Designing a nanobody against a Morganellaceae fimbrial protein

The binder covers a patch of strands and loops on a fimbrial protein from Morganellaceae. This surface is largely polar and rich in asparagine, threonine and glutamine, with a proline and a tryptophan among them. Every structure and binding outcome here comes from computation, and none from measurement.

Target: NIDIPITLSCAAGTNIKVNVTSDAIDNASTGKLSLTGPNKATGIAVQLLNNTSNPITLNTQWTQQDNVPEGDYIFGWKARYIKTSNTVTPGTANTTATVNIRYE

Starting nanobody: EVQLVESGGGLVQAGGSLRLSCAASGSISSILLMGWYRQAPGKQRVVVASIGSDGTLYYSNSVKGRFTISRDNAKNTVYLQMNSLKPEDTAVYYCWLYQEDDLEYWGQGTQVTVSS

Structure prediction before any mutation:
Amino acid sequence: NIDIPITLSCAAGTNIKVNVTSDAIDNASTGKLSLTGPNKATGIAVQLLNNTSNPITLNTQWTQQDNVPEGDYIFGWKARYIKTSNTVTPGTANTTATVNIRYE
Amino acid sequence: EVQLVESGGGLVQAGGSLRLSCAASGSISSILLMGWYRQAPGKQRVVVASIGSDGTLYYSNSVKGRFTISRDNAKNTVYLQMNSLKPEDTAVYYCWLYQEDDLEYWGQGTQVTVSS
């Protein structure tokens, strides 16, 4: 697993809403991003995981944390490579996602 | 292995309500996500809603505000309360479960038919 370093500076009582979007989705429900670019590997995706190792659902808003305390808030998200087929071909392993954050 | 037992489907008039439930049993390890997919005739199976072990919620845009997903972790059961049903909600609804080590399990499906 590779840590995804996201930290916010929050006022006490803030509700953090998040929507992770991407044009390169392998499986949105399980947080899997497909690889992009020329000569990319096949049979592999990048899976996004939250701080409790639950997959991050893509293309929908959820509440990351209600009533955060004042100060720095660390998301604690992770990423890993995961097989999506029995046959994997070598190549580059690049992908992108946009983290959309809303304070309420 | 894990078995998923679904209930609650049926025929209902538009504007009505149904409640689906799905209980997981068998060799249960850490369940990360539970949820519901649906497949309308001639279409691909698509996600409707899911709920994480940490309470994280997902709803597809077509059901937001009308459907409510919940889970009972002690019973390993997920529920889908479907209100304000429309004919477009007609589909086979599948219970879905995602465990550690990238393991997925699917129910047999339950038919939901919404008449106009």
């Amino acid at each position: 697993n590779i840590d995804i370093p996201i930290t916010l500076s929050c006022a006490a009582g803030t509700n953090i809403k998040v929507n992770v979007t991407s044009d390169a989705i392998d499986n949105a429900s399980t947080g899997k991003l497909s690889l992009t670019g020329p000569n990319k590997a096949t049979g592999i995706a990048v899976q996004l995981l939250n701080n409790t190792s639950n997959p991050i659902t893509l293309n929908t808003q959820w509440t990351q944390q209600d009533n955060v305390p004042e100060g720095d808030y660390i998301f604690g998200w992770k990423a890993r490579y995961i097989k999506t087929s029995n046959t994997v071909t070598p190549g580059t392993a690049n992908t992108t996602a946009t983290v959309n954050i809303r304070y309420e | 292995e894990v078995q998923l037992v679904e209930s609650g489907g049926g025929l209902v008039q538009a504007g009505g309500s149904l409640r689906l439930s799905c209980a997981a049993s068998g060799s249960i390890s850490s369940i990360l996500l539970m949820g519901w997919y649906r497949q309308a005739p001639g279409k691909q199976r698509v996600v409707v809603a899911s709920i994480g072990s940490d309470g994280t919620l997902y709803y597809s845009n077509s059901v937001k505000g009308r459907f409510t997903i919940s889970r009972d972790n002690a019973k390993n059961t997920v529920y889908l309360q479907m209100n304000s049903l429309k004919p477009e909600d007609t589909a086979v609804y599948y219970c879905w479960l995602y465990q550690e080590d990238d393991l997925e399990y699917w129910g047999q499906g339950t038919q939901v038919t919404v008449s106009s």

Residues are numbered sequentially along each chain, not by an antibody scheme. All replacements are in the binder. Each design is built on and compared with the template, the best design so far.

1. Q: What follows from Tyr58→Leu/Tyr59→Leu/Tyr98→Met? In CDR2, Tyr58 packs against the target's Thr57 and Thr60, and Tyr59 makes a backbone hydrogen bond to that Thr60. In CDR3, Tyr98 rests on the target's Thr30 and Pro55 and hydrogen-bonds to its Gln47. A: The set is predicted to be severely damaging. No reliable binding arrangement emerges, and with three rings removed together, no single loss can be blamed.

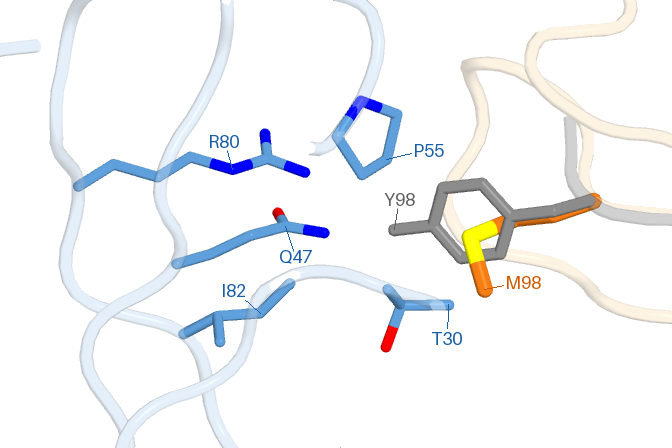
Tyr98→Met, overlaid on the template's pose near target Thr30, Gln47 and Pro55, with the old side chain gray, the new one orange and target residues blue. In every panel, a dashed line is a polar contact in that particular model; the text follows the consensus of the predictions, so the two can differ.

2. Q: How does Leu57→Thr/Tyr59→Pro fare? Leu57 only grazes the target's Trp62, while Tyr59 has its backbone bond to the target's Thr60. A: This pair is predicted to be advantageous and becomes the template. Thr57 and Pro59 merely brush those same partners, so the contacts do not explain the gain.

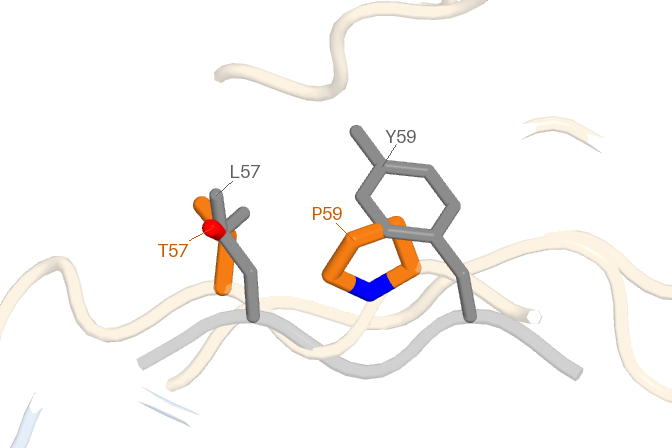
Leu57→Thr/Tyr59→Pro, with no target residue close enough to be drawn.

3. Q: And Thr56→Arg, where the CDR2 threonine packs against the target's Trp62? A: Predicted to be advantageous, arginine joins the template. It keeps the tryptophan contact, packs on the target's Gln64, and hydrogen-bonds to its Asn51 and the backbone of its Thr63 and Gln64. A long side chain tipped with hydrogen-bond donors probably reaches acceptors that threonine cannot.

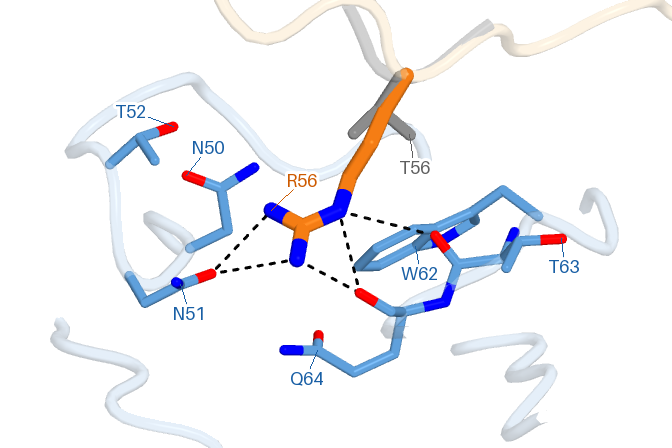
Thr56→Arg among target Asn51, Trp62, Thr63 and Gln64.

4. Q: What about Ser53→Thr/Arg56→Tyr/Tyr58→Gln? Ser53 bonds to the target's Asn54 through both backbone and side chain, Arg56 holds the network just described, and Tyr58 lies against the target's Thr57, Thr60 and Trp62. A: The combination is predicted to be heavily damaging. The binder finds no convincing placement. Losing arginine's bonds may contribute, but its share cannot be separated.

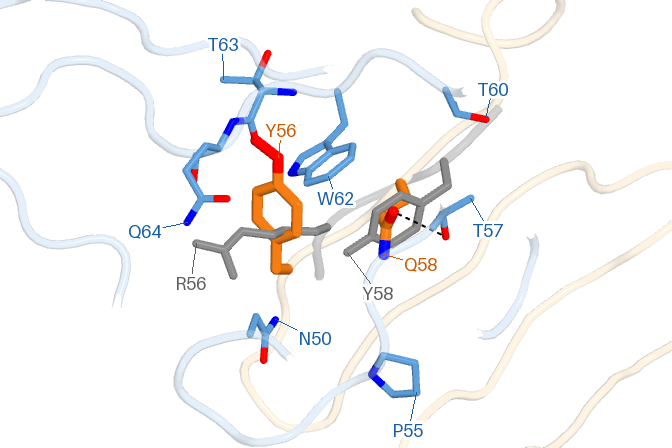
Arg56→Tyr and Tyr58→Gln near target Thr57, Thr60, Trp62 and Gln64.

5. Q: What does Tyr98→Asn do alone, given the tyrosine's contacts with the target's Thr30, Pro55 and Gln47? A: It is predicted to be very damaging. Of these, Asn98 keeps only the threonine. Although polar, asparagine seems too short to reach the glutamine, and it has no ring to lay against the proline.

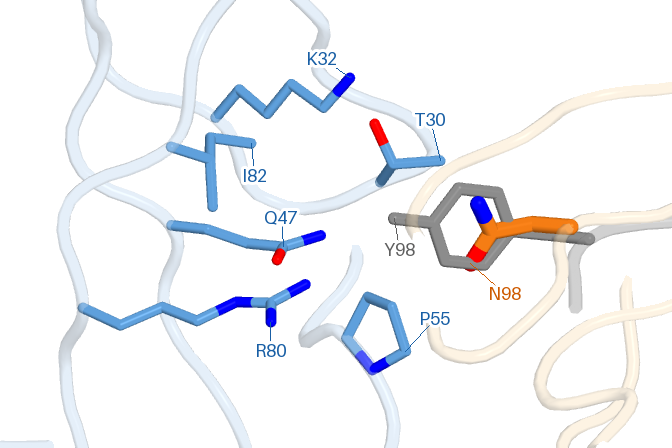
Tyr98→Asn beside target Thr30, Gln47 and Pro55.

6. Q: Where does Leu33→Arg/Ser53→Tyr/Tyr58→Arg lead? Leu33 in CDR1 packs on the target's Pro55, Ser53 bonds to its Asn54, and Tyr58 covers its Thr57, Thr60 and Trp62. A: Together these are predicted to be severely damaging. The model cannot place the binder with confidence. Added charge at two packing positions and extra bulk at position 53 are both plausible causes.

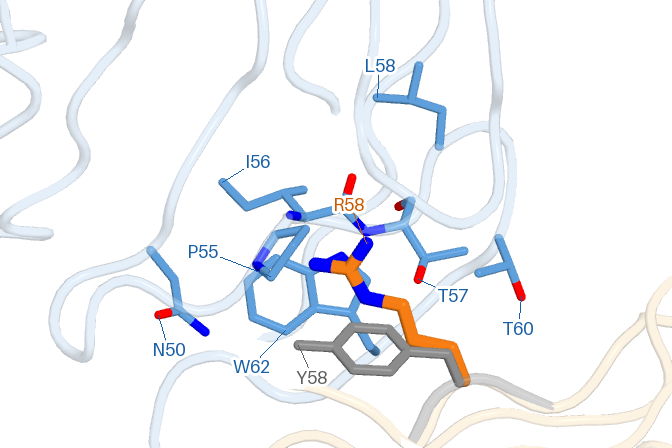
Tyr58→Arg, overlaid on the template's pose near target Thr57, Thr60 and Trp62.

7. Q: How about Leu32→Lys/Ser50→Asn/Tyr98→Val? Leu32 also packs on the target's Pro55, Ser50 skims its Thr57, and Tyr98 spans its Thr30, Gln47 and Pro55. A: This trio is predicted to be strongly damaging. No dependable complex results. Valine offers neither ring nor hydroxyl, which might suffice to explain it, and lysine brings charge to a nonpolar contact.

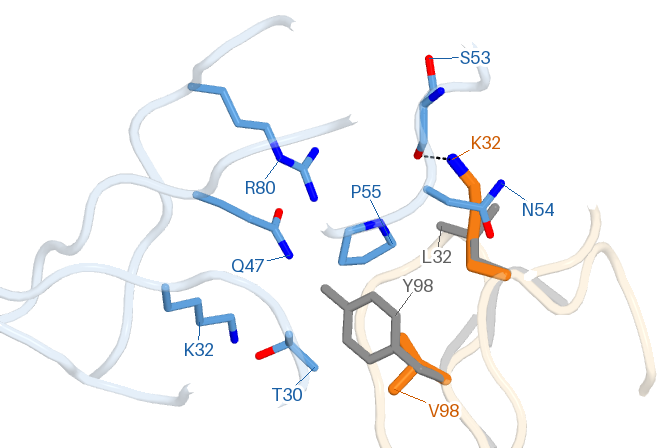
Leu32→Lys and Tyr98→Val near target Thr30, Gln47 and Pro55.

8. Q: What happens with Leu32→His/Tyr98→Leu, where both old residues touch the target's Pro55? A: The pair is predicted to be deeply damaging, and the binding geometry is left uncertain. Leucine cannot copy tyrosine's bond to the target's Gln47, and histidine may cover the proline less well.

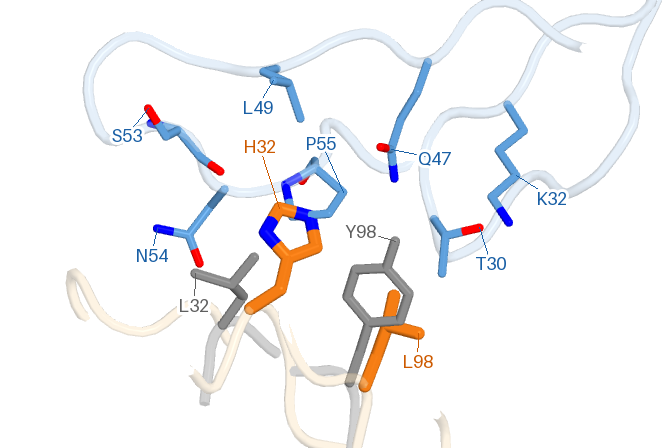
Leu32→His/Tyr98→Leu, overlaid on the template's pose around target Thr30, Gln47 and Pro55.

9. Q: What comes of Leu32→Gln/Asp54→Leu/Asp102→Ile? Leu32 meets the target's Pro55, and Asp54 hydrogen-bonds to its Asn50 and Thr52. Asp102 forms a salt bridge with the target's Lys32 and packs on its Ile82. A: These replacements are predicted to be very damaging. No trustworthy pose is found. Polarity is reversed at all three sites, and any of them could be responsible.

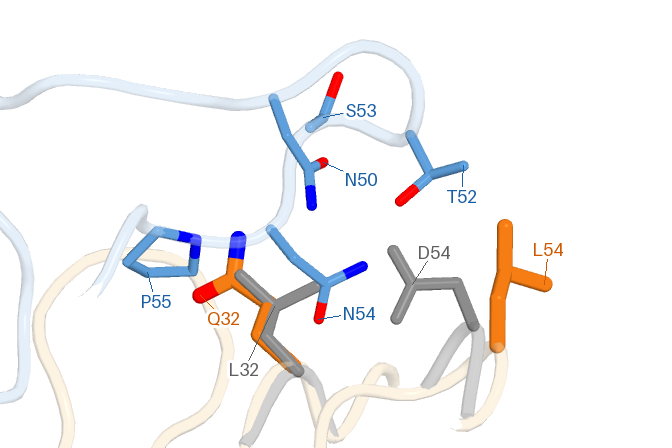
Leu32→Gln and Asp54→Leu, overlaid on the template's pose near target Asn50, Thr52 and Pro55.

10. Q: What is the effect of Ser53→Ile, at the serine doubly bonded to the target's Asn54? A: Isoleucine is predicted to be damaging. The backbone bond survives and the side-chain bond goes. Leu32 gains a backbone bond to the same asparagine and Leu33 reaches the target's Thr30, perhaps because the loops shift around a branched side chain too bulky for this spot.

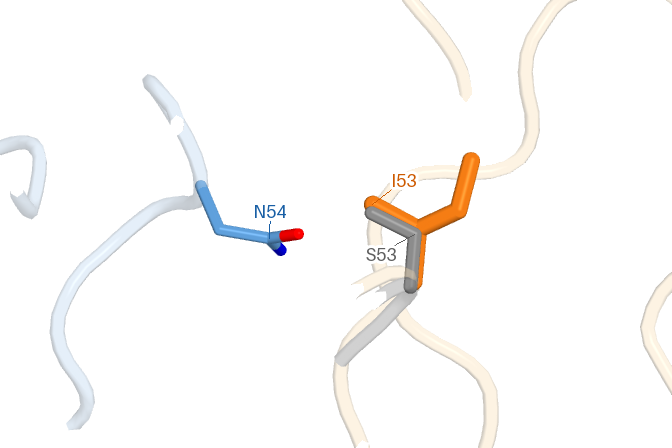
Ser53→Ile next to target Asn54.

11. Q: How does Asp54→His/Arg56→Asn/Pro59→Asn compare? Asp54 bonds to the target's Asn50 and Thr52, and Arg56 to its Asn51, Thr63 and Gln64. In this template, Pro59 has a backbone bond to the target's Thr60. A: The set is predicted to be severely damaging. His54 only packs on the target's Thr52, Asn56 only on its Trp62, and Asn59 hardly meets its Thr60. Leu33 adds contact with the target's Asn54, which probably cannot offset the lost hydrogen bonds.

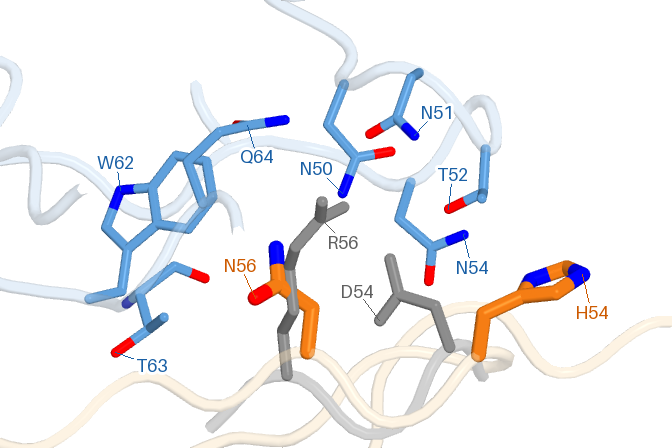
Asp54→His and Arg56→Asn near target Asn50, Asn51, Thr52 and Trp62.

12. Q: And Ser53→Gly, at the same serine facing the target's Asn54? A: This replacement is predicted to be damaging. Only the backbone bond remains. With no side chain, glycine may leave the loop too flexible or the site underfilled.

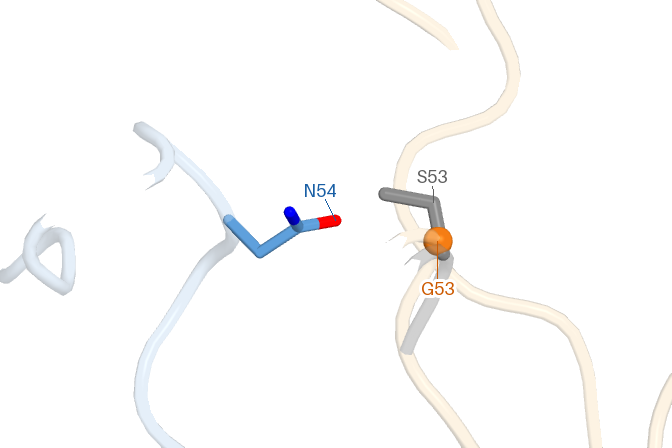
Ser53→Gly next to target Asn54.

13. Q: What does Asp54→Ser/Arg56→Leu bring, when the old pair hydrogen-bonds to the target's Asn50, Asn51, Thr52, Thr63 and Gln64? A: It is predicted to be damaging. Ser54 just brushes the target's Thr52 and Asn54, while Leu56 packs on its Gln64. Serine is probably too short to replace the carboxylate, and leucine's side chain cannot hydrogen-bond.

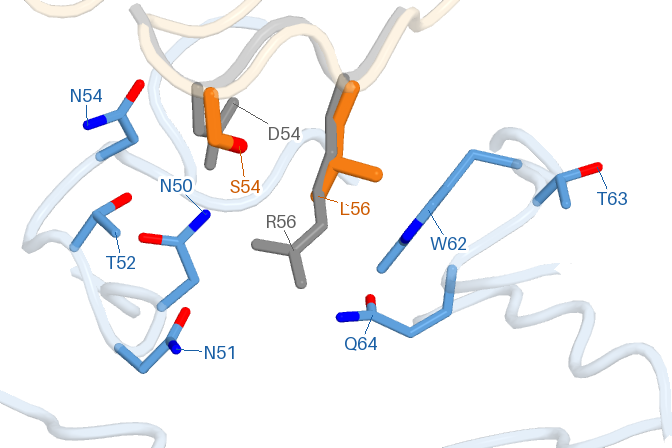
Asp54→Ser/Arg56→Leu near target Asn50, Asn51, Thr52 and Gln64.

14. Q: What follows from Tyr58→Gly/Pro59→Tyr/Trp96→His? Tyr58 packs on the target's Thr57, Thr60 and Trp62, Pro59 bonds through its backbone to that Thr60, and Trp96 in CDR3 rests on the target's Thr30. A: The trio is predicted to be strongly advantageous and becomes the template. Gly58 makes only light contact, Tyr59 forms a backbone-to-backbone bond with the target's Gln61, and Leu33 and Ser50 now pack on its Trp62. His96 packs on the target's Ser29, as does framework Tyr37, which loses its hydrogen bond there. Removing the ring at 58 may let CDR2 settle closer, though no replacement is tested alone.

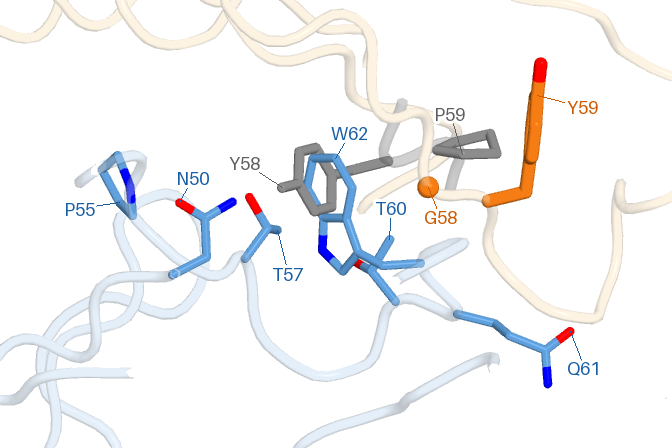
Tyr58→Gly and Pro59→Tyr beside target Thr57, Thr60, Gln61 and Trp62.

15. Q: What of Ser53→Ala, where serine still makes both bonds to the target's Asn54? A: Alanine is predicted to be tolerated, with about the same result, and the template keeps serine. The backbone bond persists, Ser50 gains a bond to the target's Thr57, and binder Asp54 packs on target Asn54. Compared with isoleucine and glycine, this suggests that small but nonzero bulk matters more than the hydroxyl, although those were tried on an earlier template.

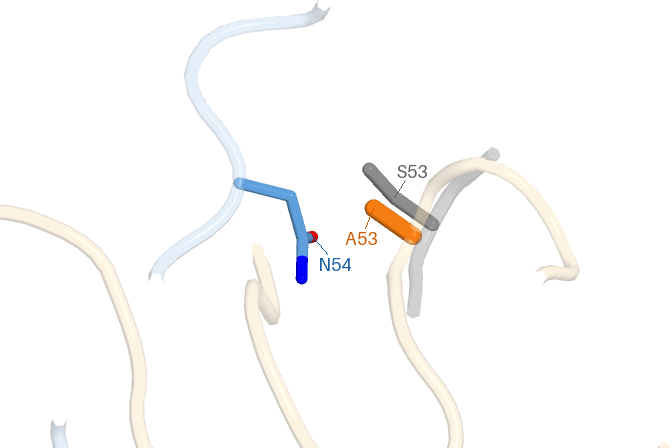
Ser53→Ala next to target Asn54.

16. Q: How does Ser50→Ala/Arg56→Trp fare? Both old residues pack on the target's Trp62, and Arg56 also bonds to its Asn51 and Gln64 backbone. A: The pair is predicted to be highly damaging. Ala50 keeps its contact. Trp56 packs on the target's Asn50, Ile56 and Trp62 and bonds to its Thr63 backbone, and binder Lys64 gains a salt bridge with target Glu104. However, arginine's bonds vanish, as does the bond from Asp54 to the target's Asn50. The bulky ring probably disrupts this polar network, though alanine may contribute.

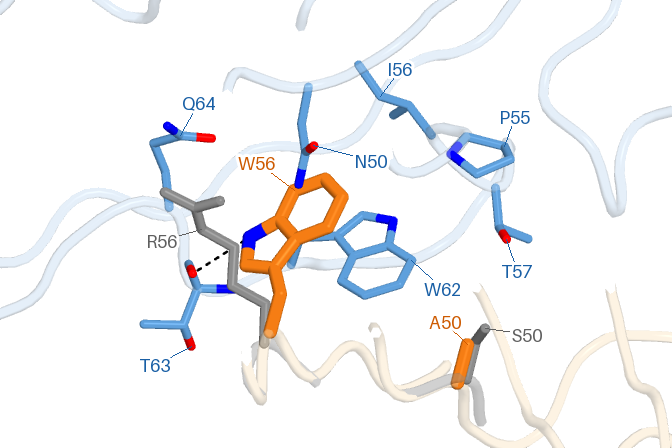
Ser50→Ala/Arg56→Trp near target Asn50, Ile56, Trp62 and Thr63.

Design 14 is the best overall, with a confidently modelled interface and far better predicted binding than the start. It carries Thr56→Arg/Leu57→Thr/Tyr58→Gly/Trp96→His, with position 59 back to tyrosine.

Final nanobody: EVQLVESGGGLVQAGGSLRLSCAASGSISSILLMGWYRQAPGKQRVVVASIGSDGRTGYSNSVKGRFTISRDNAKNTVYLQMNSLKPEDTAVYYCHLYQEDDLEYWGQGTQVTVSS

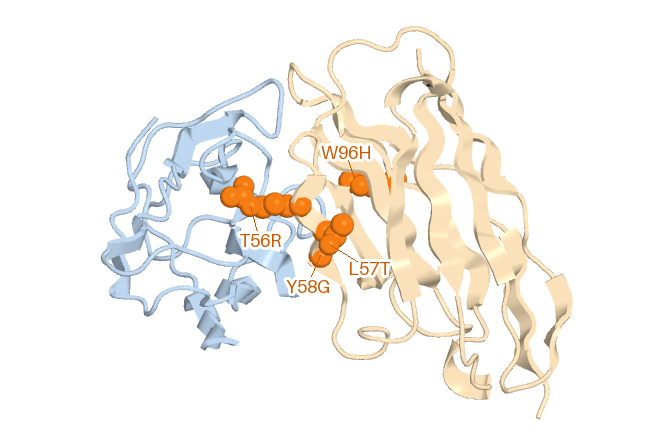
The final complex, with the target pale blue, the binder pale orange and side chains that differ from the start as orange spheres.

What does this target want from a binder? The predictions most clearly favor a long hydrogen-bond donor, arginine, at binder position 56, reaching the target's Asn51 and Gln64, and tyrosine at 98, covering its Pro55 and bonding to its Gln47. At 53 they favor serine or alanine over glycine or isoleucine.

Other preferences rest on combined replacements. The favored design has leucines at 32 and 33 against the target's Pro55, Asp54 bonding to its Asn50 and Thr52, and Asp102 pairing with its Lys32. Gly58 and His96 accompany backbone bonds from binder Thr57 and Tyr59 to target Thr63 and Gln61. The predictions advise against shortening Tyr98, putting polar side chains in place of the CDR1 leucines, or trading the hydrogen bonds of Asp54 and Arg56 for packing.